Biochemist: What is the target, and where does the binder sit?

Structural biologist: It is a phosphoesterase from Thermodesulfobacteriota, possibly just one domain. The binder, a nanobody, covers a run of loops and the neighboring strands. All structures and binding outcomes here come from computation, and none is measured.

Biochemist: The target sequence is: MKKIAVLSDTHFNTLSEATALVEHLLTSCFSSVDAVIHAGDLVHPELGLLFDGLPFYSVQGNMDCSQPGVPLQRILTIESWRIGVVHGWGPKDDLEQRMLEHFAPAHLDCLIYGHSHHPICHRVGGILVVNPGSAADRRSEPWHSVALLHVGETLEAEIINIDAL

The starting nanobody, our first baseline, is: EVQLQASGGGLVQAGGSLRLSCAASGSISSLLQIAWYRQSPGKERELVAKSILGYSYYADSVKGRFTISNDAAKNTVDLQMNSLKPEDTAVYYCNAEPVGPVYDGEPPKIVWGQGTQVTVSS

Modelled complex:
């Protein structure tokens, strides 16, 4: 069983704020995670360094500059599960449907996306769909959030309210 | 392999306009994103504008003055630059990434074009 931390849209004002939150998460809901997935809008490109040498898989968001080794979209294979990661683009209406259609040829088991800052965790036609929301900028959501992905004989996820930690 | 060629730079007075073009050797419909960056001497390269499947995003410093657009007939992505300021003086570059996802162990296929100089005199 692998546990994967899932973040997106970490629009921190300063790197110092990001550091404090990441340290808190690593001693709480992200204690014992095996890797990190970030669905884009890192804002601070060095964010991955804060995760203490854990494998860090990210994609470029709309606010991000191109960085070496960071694609706009990717497919990870974890315990034989095909996990698509993309930030998302365009209007927030129908965003999930447009991202699912974009990845349809890849036959995913899981799709992780961001952009809307709205947490999502449900299944669409057998595909696990996850948007972790934002740990930094909740917009109109009631709290800040991240997600955990549980990878084993089954593939499951949960949204975590990090204001209650 | 897609190759990009940026053109349209030149010398212009403050308040003037220029139109840059990023020409692709393959169809721009095979590209997920095309972006414009600029680099002034002694500074890091910065994002100016990007077009991802027709949706546009702009740096705050150029919003309202610059417009990115796709021209399928010419197979280019253009940057219309209006109300130019001396601070806009830089070498302008385009890059692109194709529509296909990147699988484990594969490097991203980001392609950069050669730059075009824009000089805005006061």
């Amino acid at each position: 069983m692998k546990k994967i931390a899932v973040l997106s849209d970490t629009h921190f004002n300063t790197l110092s704020e990001a550091t404090a939150l990441v340290e808190h998460l690593l001693t709480s809901c992200f204690s014992s995670v095996d890797a990190v997935i970030h669905a884009g809008d890192l804002v601070h490109p060095e964010l991955g360094l804060l995760f203490d040498g854990l494998p860090f898989y990210s994609v470029q968001g709309n606010m991000d500059c191109s960085q070496p080794g960071v694609p706009l979209q990717r497919i990870l294979t974890i315990e034989s599960w095909r996990i698509g990661v993309v930030h998302g683009w365009g209007p927030k209406d129908d965003l999930e449907q447009r991202m699912l259609e974009h990845f349809a040829p890849a036959h995913l088991d899981c799709l992780i996306y961001g952009h809307s800052h709205h947490p999502i965790c449900h299944r669409v036609g057998g595909i696990l769909v996850v948007n972790p929301g934002s740990a930094a900028d909740r917009r109109s959501e009631p709290w800040h959030s991240v997600a955990l992905l549980h990878v084993g004989e089954t593939l499951e996820a949960e949204i975590i309210n990090i204001d209650a930690l | 392999e897609v190759q990009l060629q940026a053109s349209g730079g030149g010398l212009v007075q403050a308040g003037g306009s220029l139109r840059l073009s990023c020409a692709a050797s393959g169809s721009i419909s095979s590209l997920l994103q095309i972006a414009w960056y600029r680099q002034s001497p002694g500074k890091e390269r910065e994002l100016v504008a990007k077009s991802i499947l027709g949706y546009s995003y702009y740096a705050d410093s150029v919003k309202g003055r610059f417009t990115i657009s796709n021209d399928a007939a010419k197979n280019t992505v253009d940057l219309q630059m209006n109300s130019l300021k001396p601070e806009d003086t830089a070498v302008y570059y385009c890059n692109a990434e194709p529509v296909g996802p990147v699988y484990d162990g594969e490097p991203p296929k980001i392609v950069w074009g050669q730059g075009t100089q824009v000089t805005v005199s006061s």

Numbering is sequential along each chain, with no antibody scheme. What happens with nanobody substitutions I52->L and N95->Y together?

Structural biologist: I52, in CDR2, rests against target W89, and N95, in CDR3, hydrogen-bonds to target S66. The modelled interaction gets much weaker. The new residues keep those partners, and L52 adds target L72, but binder Y37, K50 and Y57 lose hydrogen bonds. Either substitution may be disturbing the fit.

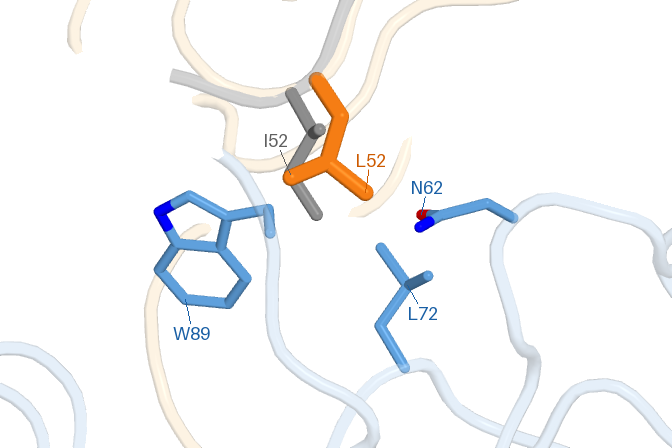
I52->L near target N62, L72 and W89, with the old side chain gray, the new one orange and target residues blue. Each close-up shows one of several predicted models, with close polar atoms joined by dashes; the text goes by what most predictions agree on, which may be fewer bonds.

Biochemist: What about L53->F, also in CDR2?

Structural biologist: L53 lies against target W89. Predicted binding is essentially unchanged. The phenylalanine keeps W89 and reaches target H102, so there seems to be room for a ring, but the baseline stays.

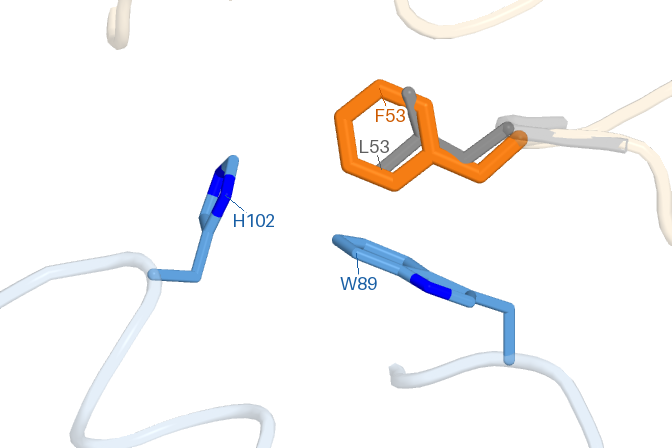
L53->F with target W89 and H102.

Biochemist: And I52->A?

Structural biologist: That trims the side chain touching target W89. The mutant is a far poorer predicted binder, with no reliable placement on the target. I infer that isoleucine's hydrophobic bulk helps seat CDR2 against the tryptophan.

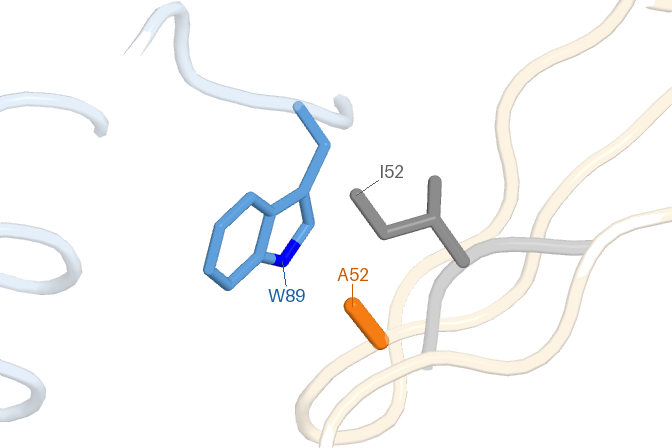
I52->A with target W89.

Biochemist: How does G100->P do in CDR3?

Structural biologist: The G100 backbone hydrogen-bonds to target Q73. The substitution is computed to be unfavorable. Proline touches Q73 without that bond, and nearby contacts shift. Its rigid ring and missing amide hydrogen may suit this loop poorly.

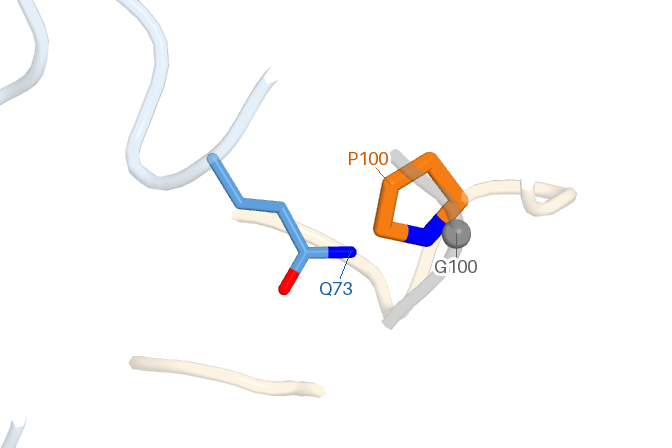
G100->P with target Q73.

Biochemist: What does I110->L do?

Structural biologist: I110, in CDR3, only grazes target S66, Q67 and V70. Here the modelled interaction weakens. Leucine contacts target S66, Q67 and P68, but binder E97 loses its contact with target P71 and its hydrogen bond to the L72 backbone. The new contacts may come at E97's expense.

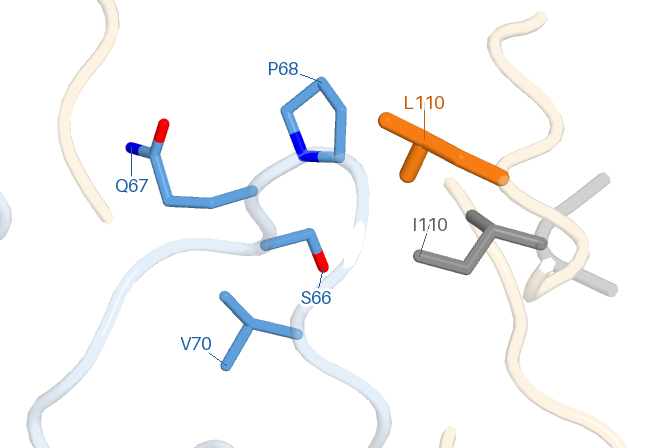
I110->L with target S66, Q67, P68 and V70.

Biochemist: And I28->P, in CDR1?

Structural biologist: I28 has no lasting contact with the target. The mutant is about level with the baseline in predicted binding, and is not kept. Proline makes no stable contact either, which probably explains the tolerance.

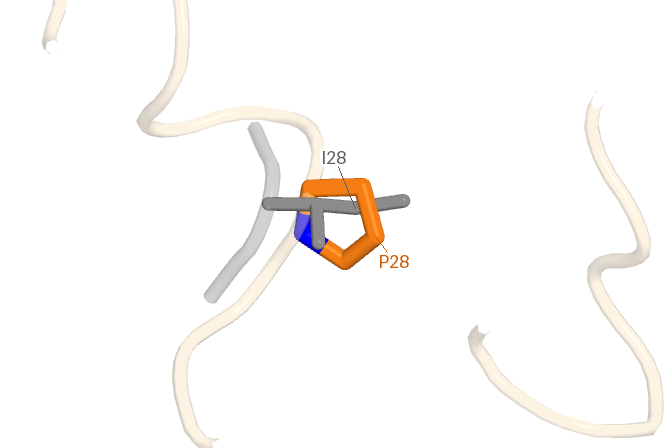
I28->P, with no target residue close enough to show.

Biochemist: What about P101->L?

Structural biologist: This CDR3 proline sits against target Q73 and I75. The modelled interaction hardly changes. Leucine keeps I75 and reaches target F103 and A106, while binder V99 and V102 lose backbone hydrogen bonds to Q73. Gain and loss may cancel, and proline stays.

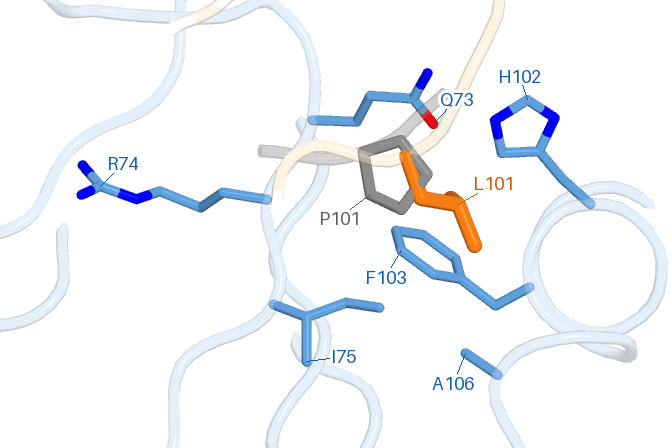
P101->L with target Q73, I75, F103 and A106.

Biochemist: Take Y55->L with N95->L.

Structural biologist: Y55, in CDR2, covers target W89, G90 and P91, while N95 bonds to target S66. Together they give a poorer predicted binder. L55 holds only W89, L95 has no persistent partner, and framework Y37 loses its contact with target C65 and its bond to the S66 side chain. Lost ring surface or lost polar contacts could be responsible.

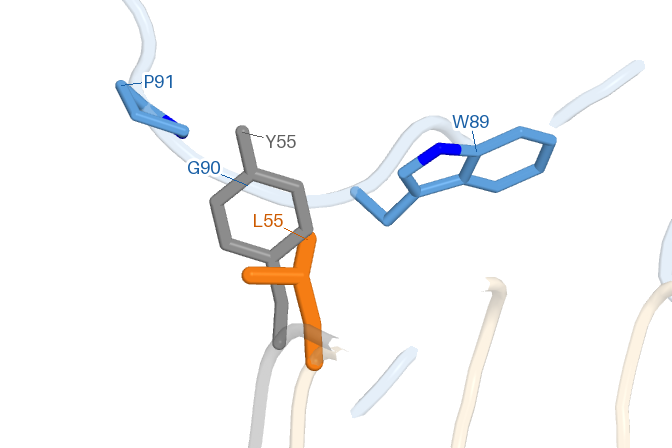
Y55->L with target W89, G90 and P91.

Biochemist: What about G100->E, D104->S and P108->G, all in CDR3?

Structural biologist: G100 bonds to target Q73. D104 hydrogen-bonds to the backbone of target I75 and T77 and touches L76, and P108 lies on target G69 and P71. The set is computed to be roughly neutral and is not adopted. E100 only brushes Q73, and G108 has no steady partner. S104 still bonds to I75 and T77, so a small polar residue may suffice there.

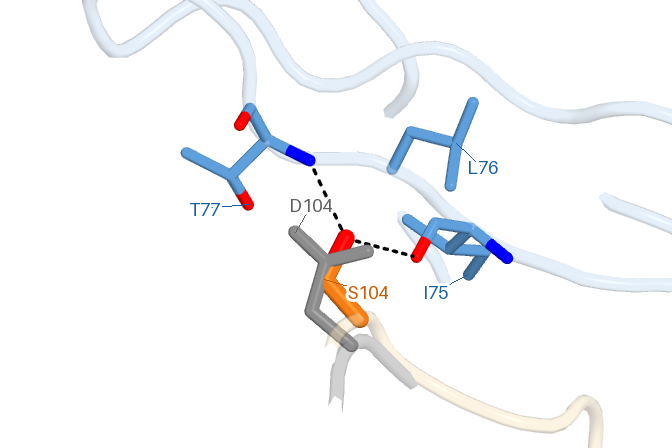
D104->S with target I75, L76 and T77.

Biochemist: And L53->D, E97->Y and Y103->R?

Structural biologist: L53 touches target W89. In CDR3, E97 lies against target P71 and L72 and bonds to the L72 backbone, and Y103 rests on target I75. The modelled interaction gets weaker. D53 gains a hydrogen bond to W89, but Y97 loses the bond to L72, R103 scarcely reaches I75, and binder V99 and G100 lose their bonds to target Q73. No single substitution can be blamed.

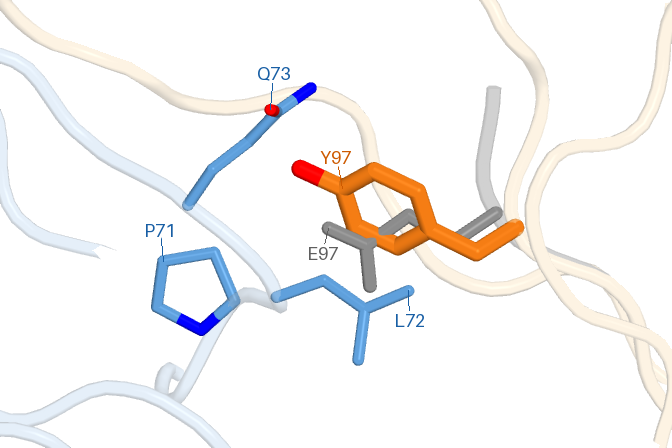
E97->Y with target P71, L72 and Q73.

Biochemist: How about I52->L with D104->T?

Structural biologist: I52 meets target W89, and D104 runs along target I75 to T77. The pair is computed to be strongly unfavorable. L52 still touches W89, but T104 loses the backbone bonds and only skims I75. Both mutants containing L52 do badly, hinting that isoleucine's shape matters, though neither isolates it.

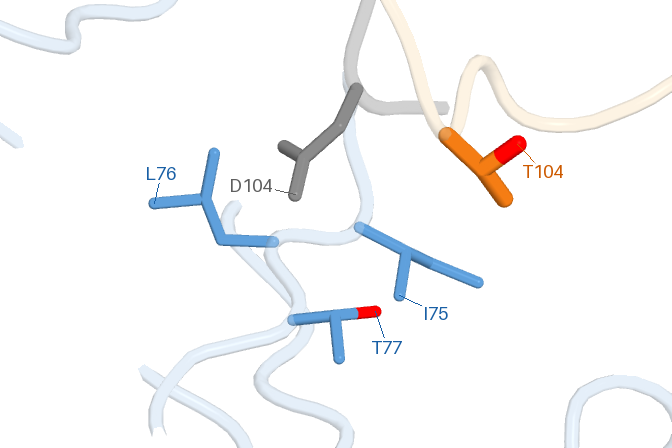
D104->T with target I75, L76 and T77.

Biochemist: And E97->W alone?

Structural biologist: E97 contacts target P71 and L72, with a hydrogen bond to the L72 backbone. This mutant is a poorer predicted binder. Like tyrosine, tryptophan keeps the packing and loses the bond, suggesting that a ring cannot replace the carboxylate.

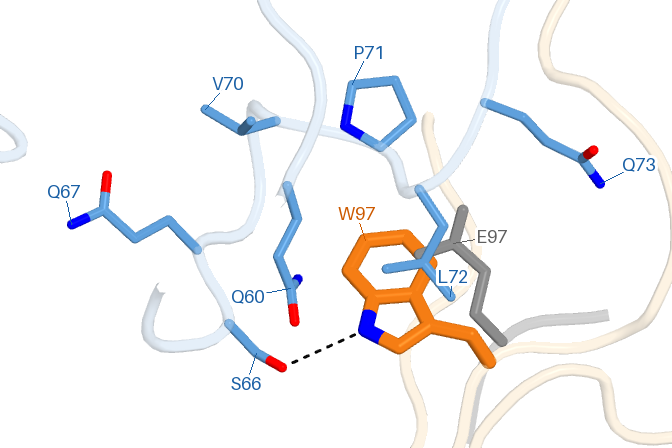
E97->W with target Q60, S66, P71 and L72.

Biochemist: What do V102->E, P108->N and I110->D do?

Structural biologist: V102 pairs its backbone with target Q73 and I75 and touches P71. P108 lies on target G69 and P71, and I110 grazes the loop around target S66. The modelled interaction becomes weaker. E102 loses the pairing, N108 makes no lasting contact, and D110 bonds to S66 while binder N95 stops doing so. Polar groups may be a poor match around P71, though the effects cannot be separated.

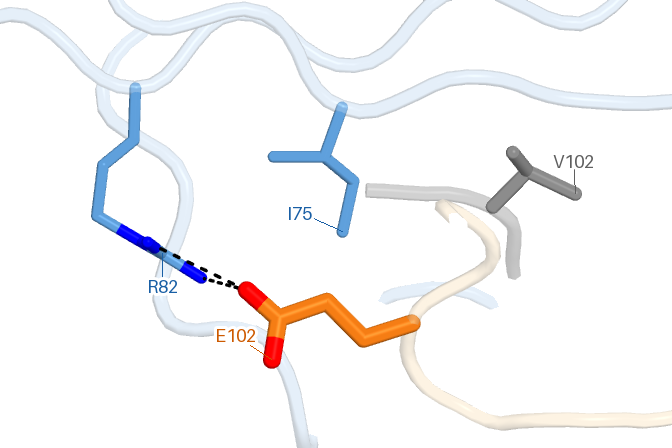
V102->E with target I75 and R82, the old binder overlaid on the new pose.

Biochemist: What about L53->F with P108->V?

Structural biologist: L53 touches target W89, and P108 touches target G69 and P71. This is a better predicted binder, and it becomes the baseline. F53 again adds target H102, and V108 adds target V70. Binder E97 gains hydrogen bonds to target Q60 and S66, while binder L32 loses its contacts. Since L53->F alone is neutral, the gain probably comes from valine fitting this nonpolar patch, by itself or in concert with F53.

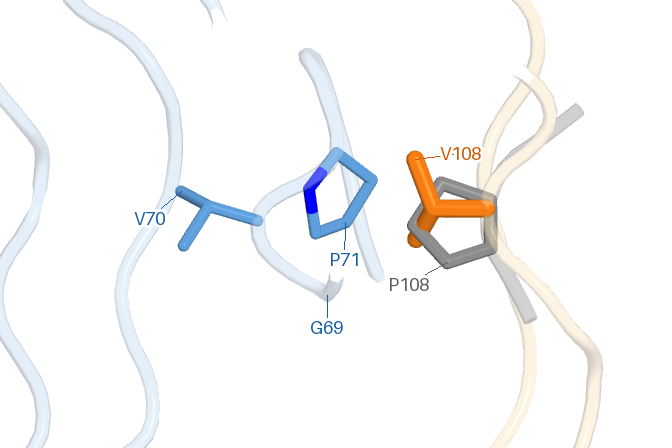
P108->V with target G69, V70 and P71.

Biochemist: On that baseline, what does S29->I do?

Structural biologist: S29, in CDR1, has no regular partner on the target. The modelled interaction gets stronger, and the substitution is carried forward. Isoleucine has no such partner either, and binder V99 loses contact with target L72, so the contacts do not explain the gain.

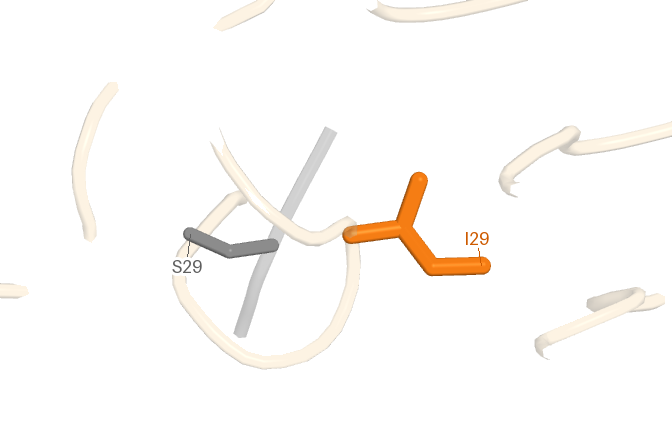
S29->I, with no target residue close enough to show.

Biochemist: And adding Y57->N, P98->R and Y103->E?

Structural biologist: Y57, in CDR2, touches target N62 and bonds to the backbone of target G90. P98, in CDR3, just reaches target L72, and Y103 rests on target I75. The combination is computed to be favorable and is kept. N57 retains N62 but loses the G90 bond, and binder R98 still only grazes L72. E103 keeps I75 and forms a salt bridge with target R82. That charge pairing is a plausible reason, consistent with the poorer mutant carrying arginine there, but neither mutant isolates it.

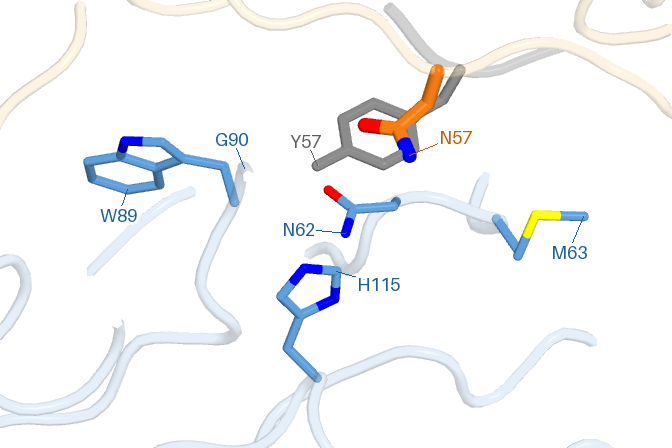
Y57->N with target N62, M63, W89 and G90.

Biochemist: Which design is best overall?

Structural biologist: That one, carrying S29->I, L53->F, Y57->N, P98->R, Y103->E and P108->V. It is a far better predicted binder than the starting nanobody, and its interface is modelled with confidence.

Its sequence is: EVQLQASGGGLVQAGGSLRLSCAASGSIISLLQIAWYRQSPGKERELVAKSIFGYSNYADSVKGRFTISNDAAKNTVDLQMNSLKPEDTAVYYCNAERVGPVEDGEPVKIVWGQGTQVTVSS

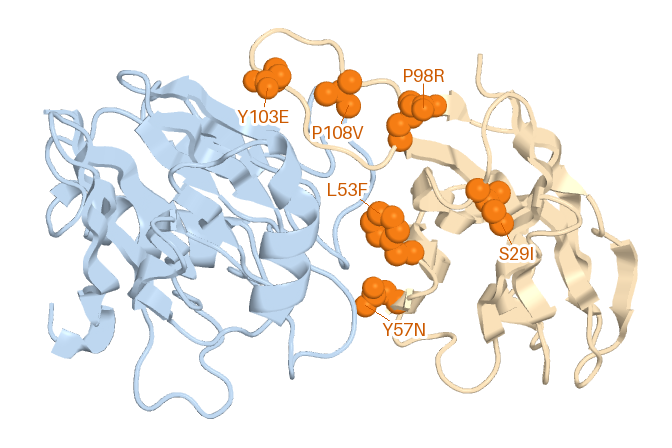
The final complex, with the target pale blue, the binder pale orange and side chains that differ from the start as orange spheres.

Biochemist: So what does this target want from a binder?

Structural biologist: Around target W89, the predictions favor hydrophobic CDR2 side chains: isoleucine at 52, leucine or phenylalanine at 53, and probably tyrosine at 55. The target loop from Q60 to S66 takes hydrogen bonds from binder Q33, Y37, K50, N95 and E97, with the clearest evidence for keeping glutamate at 97.

Along target G69 to I75, they favor a CDR3 whose V102 pairs backbone to backbone with the strand, and apparently valine at 108. Glutamate at binder 103, facing target R82, looks useful but is never tested alone. Isoleucine at binder 29 is favored for reasons the contacts leave open.

In the binder, the predictions argue against alanine at 52, tryptophan at 97, proline at 100 and leucine at 110. From combined substitutions only, they also caution against leucine at 52, replacing N95, threonine at 104 and charge at 102. An added contact is often no gain in modelled binding when existing hydrogen bonds are lost with it.